Engineer: The target is a MoaD/ThiS family protein from a Euryarchaeota archaeon, with this sequence: MIHLTLLLYGPLQDQFGKKQMTMEIPENTTVLSLLAHLNLDPNLVKVAVNGQIVAKTLILVEESEIALLPPVSGG

The starting design is a 77-residue minibinder: MSQARKRRRVEIMRRKLEEYKNSPAALQEIDDLIFEWYDEEDGDDPDMIELVLILLKFKTGDISIDEAMRRLKEVAQ

Backbone model:
Amino acid sequence: MIHLTLLLYGPLQDQFGKKQMTMEIPENTTVLSLLAHLNLDPNLVKVAVNGQIVAKTLILVEESEIALLPPVSGG
Amino acid sequence: MSQARKRRRVEIMRRKLEEYKNSPAALQEIDDLIFEWYDEEDGDDPDMIELVLILLKFKTGDISIDEAMRRLKEVAQ
């Protein structure tokens, strides 16, 4: 299991009720699978791992800080 | 974001990073401001996203405080 810190920007704060959360995921989980677990549309969220915008195909292999950056235009 | 708002936010971040040298609480204050500022902008603002990324890279140790200051100056150009 890998421990992640998720940073929830924009409307995600209201959706999850917090600015930050921790979670554990299996090794070899992709960013895409993480978003599916959170019930988030991958086309509507930019993802930064340790401050670097990454492709949704990235495999999460170590403890990371994950910023979830949705566009806020249009609500 | 407007050029004036961008320069003001960059200056606030720079001052807080200087305070961080003597006060660990200053980093949390920047973090709180960044969350608030992100809510204030219409999505896709590339300058606001860059401010978020600079903070995250500094927090994870990817860049030094001097490099963070340099990148902040570039945002304000």

Where do they meet?

Analyst: The binder's second and third helices and the loop between them lie against target strands bearing Y9, K46 and L69, and against nearby loops that include K19, G51 and P70. All structures and binding effects here are computed, and none has been tested experimentally.

Engineer: Binder K57, in helix 3, rests against target G51 and hydrogen-bonds to its backbone. Does K57H compromise binding relative to the start?

Analyst: Yes, it is predicted to, so the start remains the working design. The mutant has no reliable bound arrangement. Histidine may be too short and rigid to reach the backbone as lysine does.

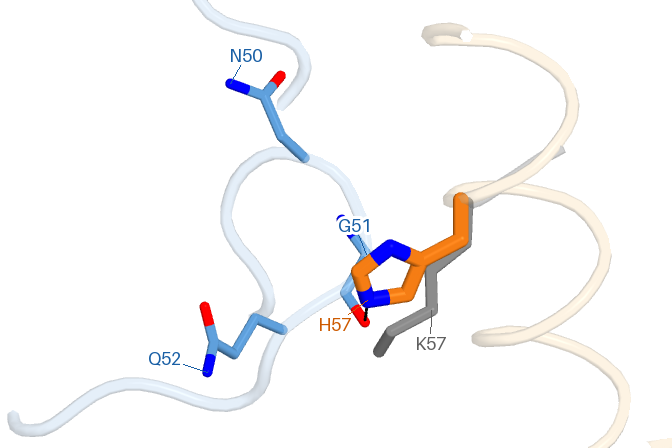
K57H near target N50, G51 and Q52, with the old side chain gray, the new one orange and target residues blue. The close-ups each come from a single predicted structure, whose polar contacts are dashed; some don't hold up in repeat predictions, and the text doesn't count them.

Engineer: Binder V52, also in helix 3, touches target Y9. Does V52K gain or lose affinity?

Analyst: It loses a great deal of predicted affinity, and its placement is uncertain. Lysine probably forces a long, charged chain into a snug nonpolar contact.

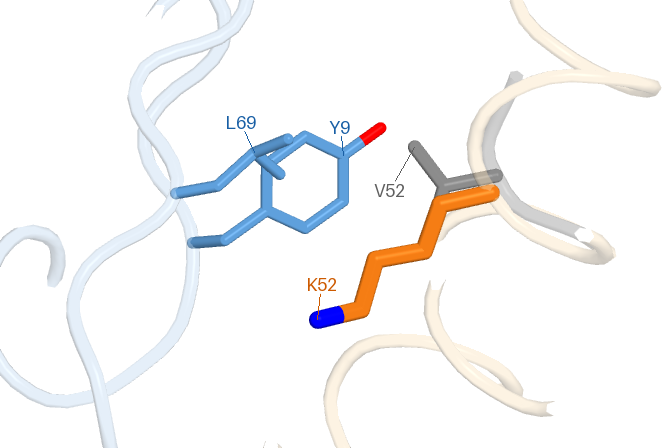
V52K beside target Y9 and L69.

Engineer: In the binder's loop, D44 forms a salt bridge with target K46. How does D44F compare with the working design?

Analyst: It is predicted to outperform it by far, and becomes the working design. F44 lies against target K46, P70 and P71, while binder G43 gains a backbone-to-backbone hydrogen bond with target V72. The proline rings and lysine's hydrocarbon stem likely offer an aromatic ring more than the salt bridge was worth.

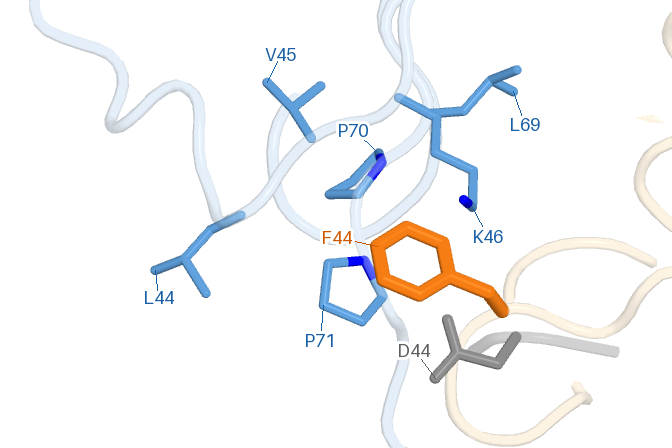
D44F among target K46, L69, P70 and P71.

Engineer: With binder F44 on that lysine and both prolines, does F44R tend to improve or spoil binding?

Analyst: It spoils modelled binding badly. Arginine still reaches target K46, P70 and P71, but it puts a positive charge beside a lysine and probably covers the prolines less well.

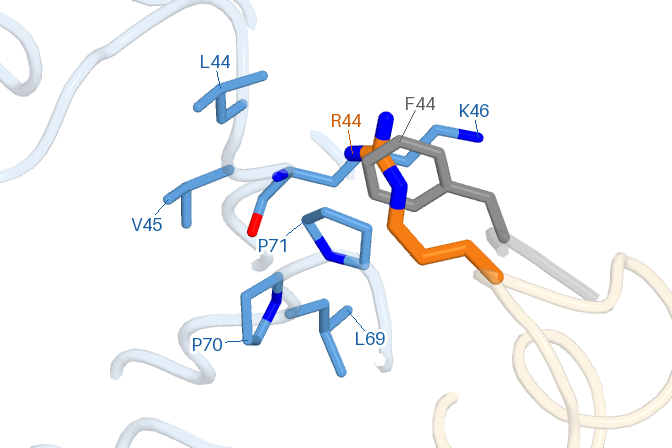
F44R among target K46, L69, P70 and P71.

Engineer: Binder F35, in helix 2, leans on target Y9 and K19. What is the impact of F35N on binding strength?

Analyst: Predicted strength drops sharply, with no dependable picture of the complex. Small, polar asparagine presumably cannot replace a broad nonpolar face against the tyrosine ring and lysine stem.

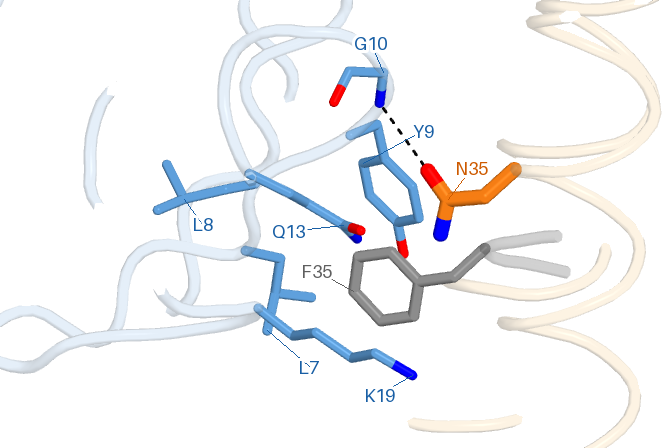
F35N near target L7, L8, Y9 and K19.

Engineer: Binder L53, in helix 3, contacts target G51 and I53. Does L53I compromise binding?

Analyst: Yes, severely in the prediction, although the new side chain touches the same two target residues. The contacts don't explain the loss. Branching closer to the backbone may suit the helix or the local fit less well.

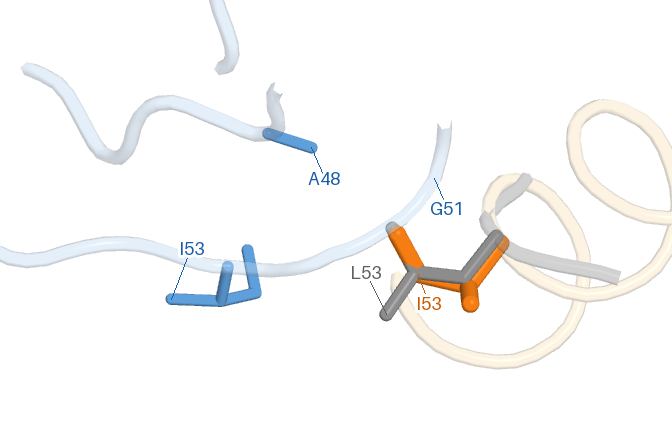
L53I facing target A48, G51 and I53.

Engineer: Binder Y38, in helix 2, nestles among target Y9, G10, L69 and V72 and hydrogen-bonds to the backbone of P70. Tell me whether Y38L gains or loses affinity.

Analyst: It is expected to lose heavily, and no clear binding mode emerges. Leucine lacks both ring and hydroxyl, so packing and the hydrogen bond probably suffer together.

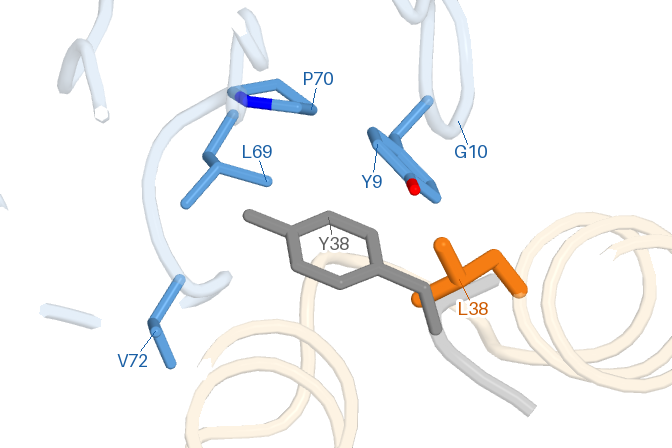
Y38L among target Y9, G10, L69, P70 and V72.

Engineer: The backbone of binder loop residue E41 hydrogen-bonds to that of target G74. How does E41H compare in affinity?

Analyst: It is predicted to fall far short of the working design, and cannot be placed reliably. A backbone bond needs no particular side chain, so that contact leaves the result unexplained.

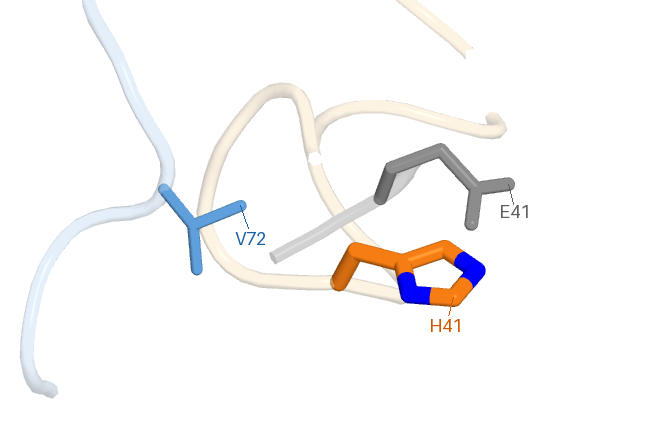
E41H near target V72.

Engineer: Next along the loop, binder D42 hydrogen-bonds to the backbone of target G74. Does D42P improve or spoil binding?

Analyst: It improves predicted binding, and the working design becomes D42P/D44F. Proline rests against target G74 in place of the hydrogen bond. Its ring restricts the backbone, which may hold the loop in a shape suited to the target's tail.

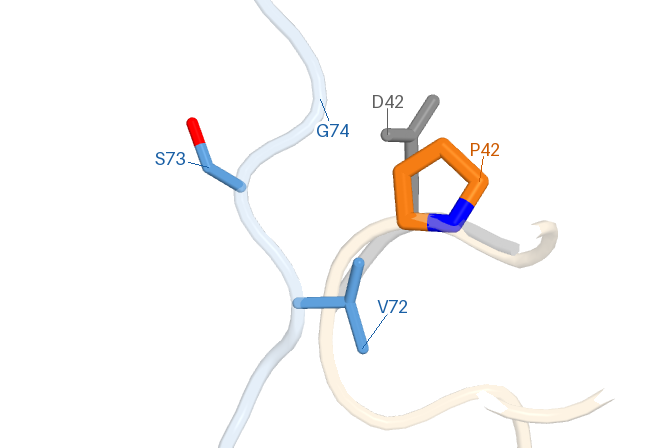
D42P alongside target V72, S73 and G74.

Engineer: Back to binder V52, on target Y9. What does V52T do to binding strength?

Analyst: Computed strength decreases greatly, leaving the new contacts uncertain. Threonine has nearly valine's shape, with a hydroxyl replacing a methyl, which suggests that polarity is costly here even when the size fits.

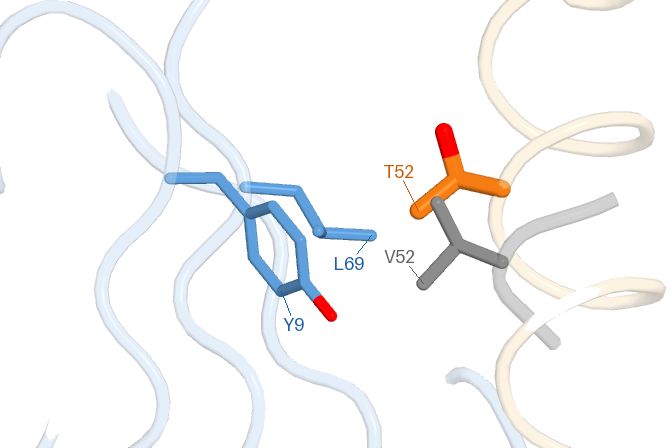
V52T beside target Y9 and L69.

Engineer: Binder F35 still lies against target Y9 and K19. Does F35L compromise binding?

Analyst: Yes, binding is predicted to weaken. Leucine keeps both partners, but binder L56 loses its contact with target L7. Taken with the asparagine mutant, this suggests that a nonpolar chain does part of the job and the larger aromatic ring does it better.

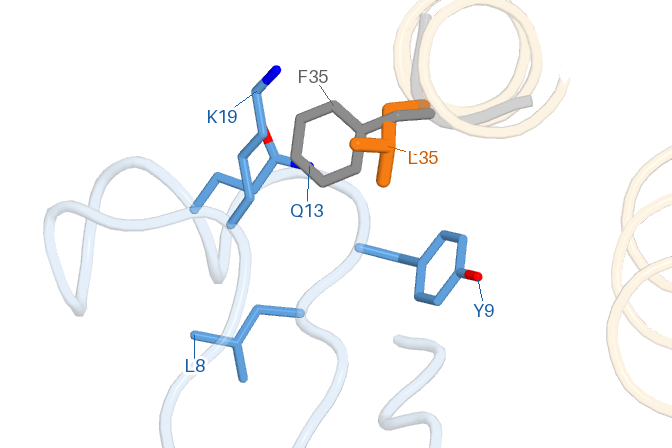
F35L near target L8, Y9, Q13 and K19.

Engineer: Binder G43 pairs with target V72 through a backbone hydrogen bond. Does G43I gain or lose affinity?

Analyst: It loses predicted affinity by a wide margin. Isoleucine touches target P71, but the bond to V72 disappears, as does binder P42's contact with target G74. A salt bridge gained between binder K59 and target E65 doesn't compensate. The loop may need a bend that glycine adopts easily and isoleucine resists.

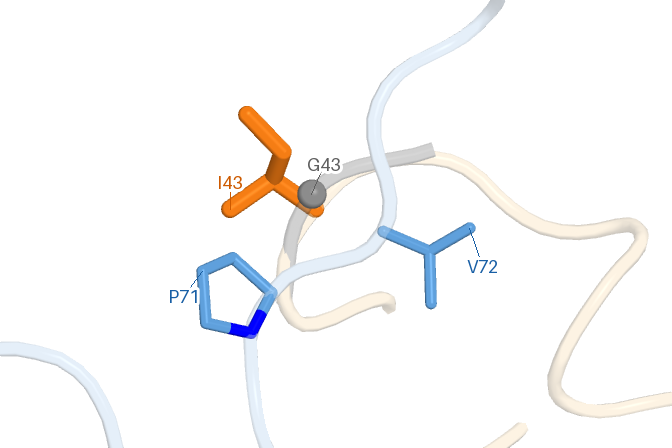
G43I next to target P71 and V72.

Engineer: How does V52W, again at the binder valine touching target Y9, compare with the working design?

Analyst: Its modelled affinity falls far below, with no trustworthy docked structure. Tryptophan is largely nonpolar, but probably too bulky to let helix 3 sit against the target.

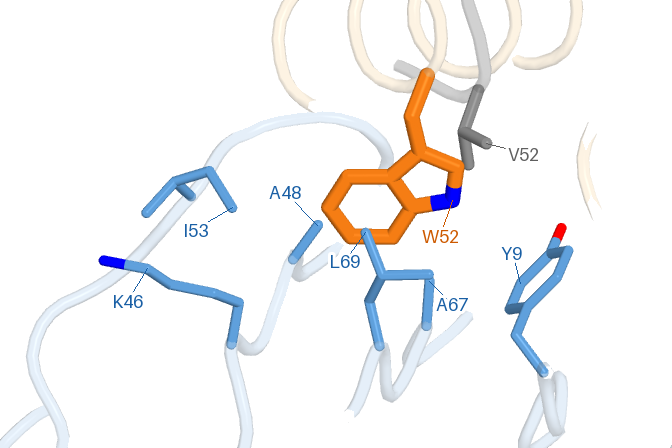
V52W amid target Y9, K46, A48, I53, A67 and L69.

Engineer: Binder Y38 now touches target Y9, G10, L69, P70 and V72, and keeps its bond to the P70 backbone. Does Y38H improve or spoil binding?

Analyst: It is predicted to spoil it severely, and the bound geometry is unresolved. A ring alone seems insufficient, as histidine is smaller, more polar and unlikely to reach as far as tyrosine's hydroxyl.

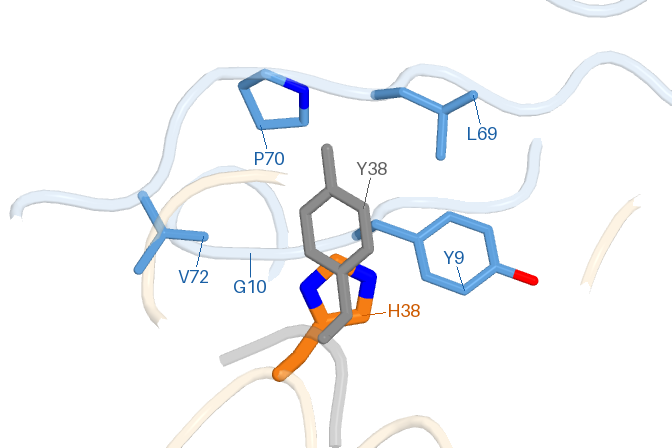
Y38H laid onto the earlier design's pose, with target Y9, G10, L69, P70 and V72.

Engineer: Binder D62, in the loop after helix 3, makes no consistent target contact. Identify the impact of D62R.

Analyst: Predicted binding strength increases, making D42P/D44F/D62R the working design. Arginine lies against target N50 and forms a salt bridge with target E62, while binder T60 gains contact with target E65. A longer, positive side chain likely suits this acidic edge better than aspartate.

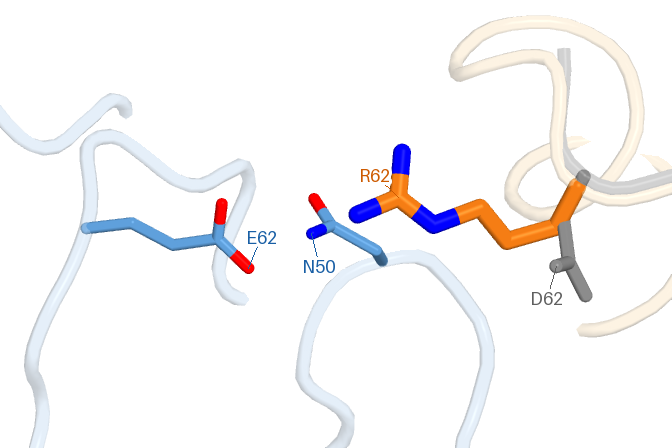
D62R with target N50 and E62.

Engineer: Binder Q28, in helix 2, has no steady partner on the target. Does Q28R compromise binding?

Analyst: No, it is predicted to match the working design, which keeps Q28. Arginine finds no lasting partner either, probably because the position is too far from the target.

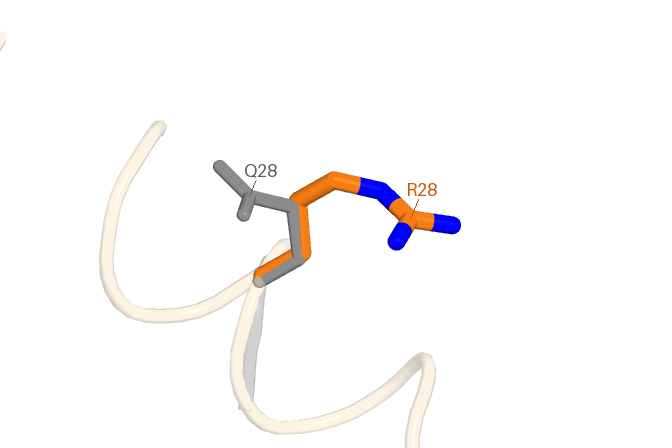
Q28R, with no target residue close enough to be drawn.

Engineer: Does V52S gain or lose affinity when it replaces the binder valine against target Y9?

Analyst: The expected loss is large, and the binder has no well-defined position. Serine is both smaller and polar. Together, the lysine, threonine, tryptophan and serine mutants suggest that this spot needs a compact, nonpolar side chain.

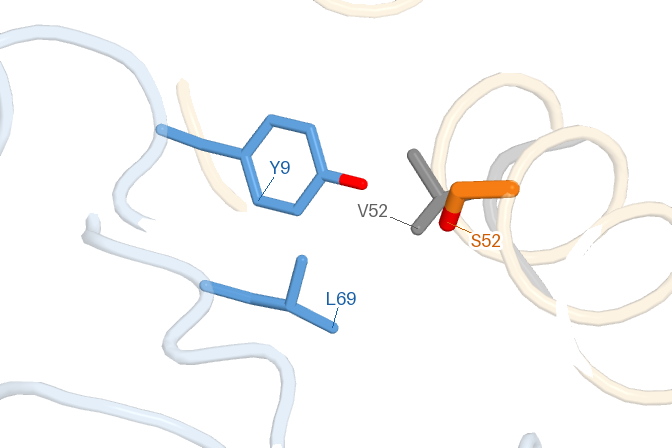
V52S beside target Y9 and L69.

Engineer: Binder I34, in helix 2, only grazes target Y9. How does I34L compare?

Analyst: It closely matches the working design in predicted affinity, so I34 stays. Leucine also just brushes Y9. Binder F35 picks up target L7 and L8, and binder L56 picks up target N50, without evident benefit. This marginal position seems to accept either shape.

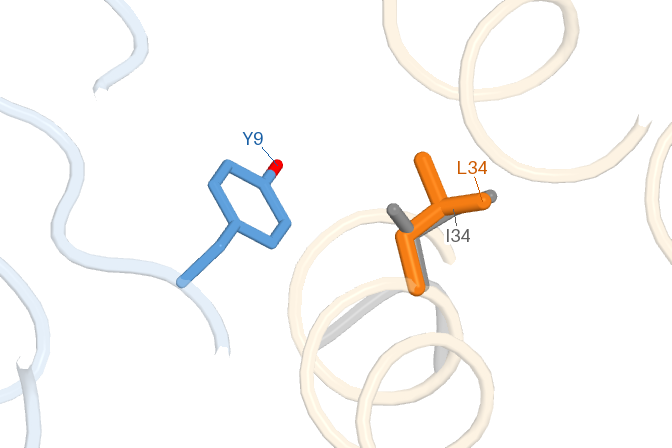
I34L near target Y9.

Engineer: Binder D39, in helix 2, hydrogen-bonds to the backbone of target G10. Does D39G improve or spoil binding?

Analyst: The prediction suggests neither, and D39 is kept. Glycine only skims target G10 and V72, while binder F35 gains contact with target L7. The hydrogen bond may be worth little, or the new packing may offset its loss.

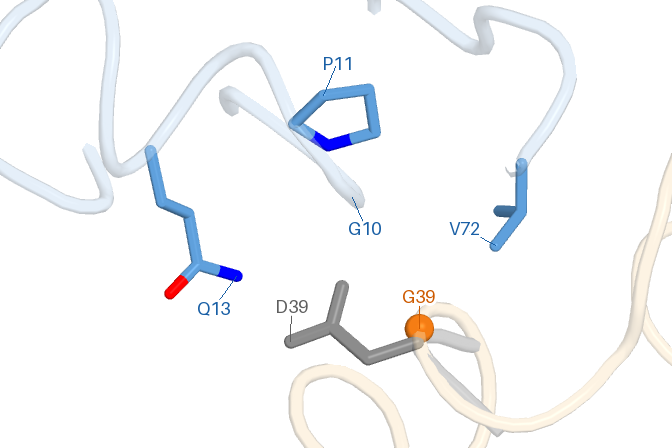
D39G near target G10, P11, Q13 and V72.

Engineer: Which design comes out best overall?

Analyst: D42P/D44F/D62R, which is predicted to bind far better than the start and has a confidently modelled interface. Its sequence is: MSQARKRRRVEIMRRKLEEYKNSPAALQEIDDLIFEWYDEEPGFDPDMIELVLILLKFKTGRISIDEAMRRLKEVAQ

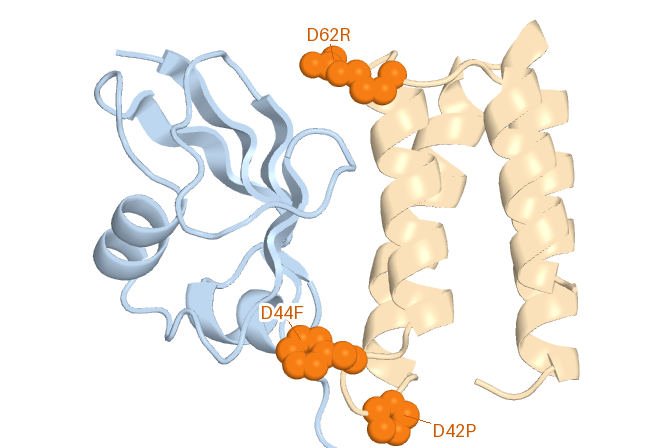
The final complex, with the target pale blue, the binder pale orange and the side chains changed by D42P/D44F/D62R as orange spheres.

Engineer: What does this target want from a binder?

Analyst: The predictions favor closely fitted packing around target Y9. On the binder, that means phenylalanine at 35, compact, nonpolar valine at 52, and tyrosine at 38, which also bonds to the target's P70 backbone. Against target G51, they prefer leucine to isoleucine at binder position 53, and lysine to histidine at 57.

In the binder loop along the target's tail, they favor glutamate at 41, proline at 42, glycine at 43 and, for the largest gain, phenylalanine at 44 over target K46, P70 and P71. At the edge, they favor a binder arginine at 62 that can reach target E62. Binder positions 28, 34 and 39 each tolerate the one edit tried.

They argue against polarity or bulk at binder position 52, smaller side chains at 35 and 38, either charge at 44, and a branched residue at 43. Even an edit as conservative as L53I can keep its contacts and still lose much of the predicted affinity.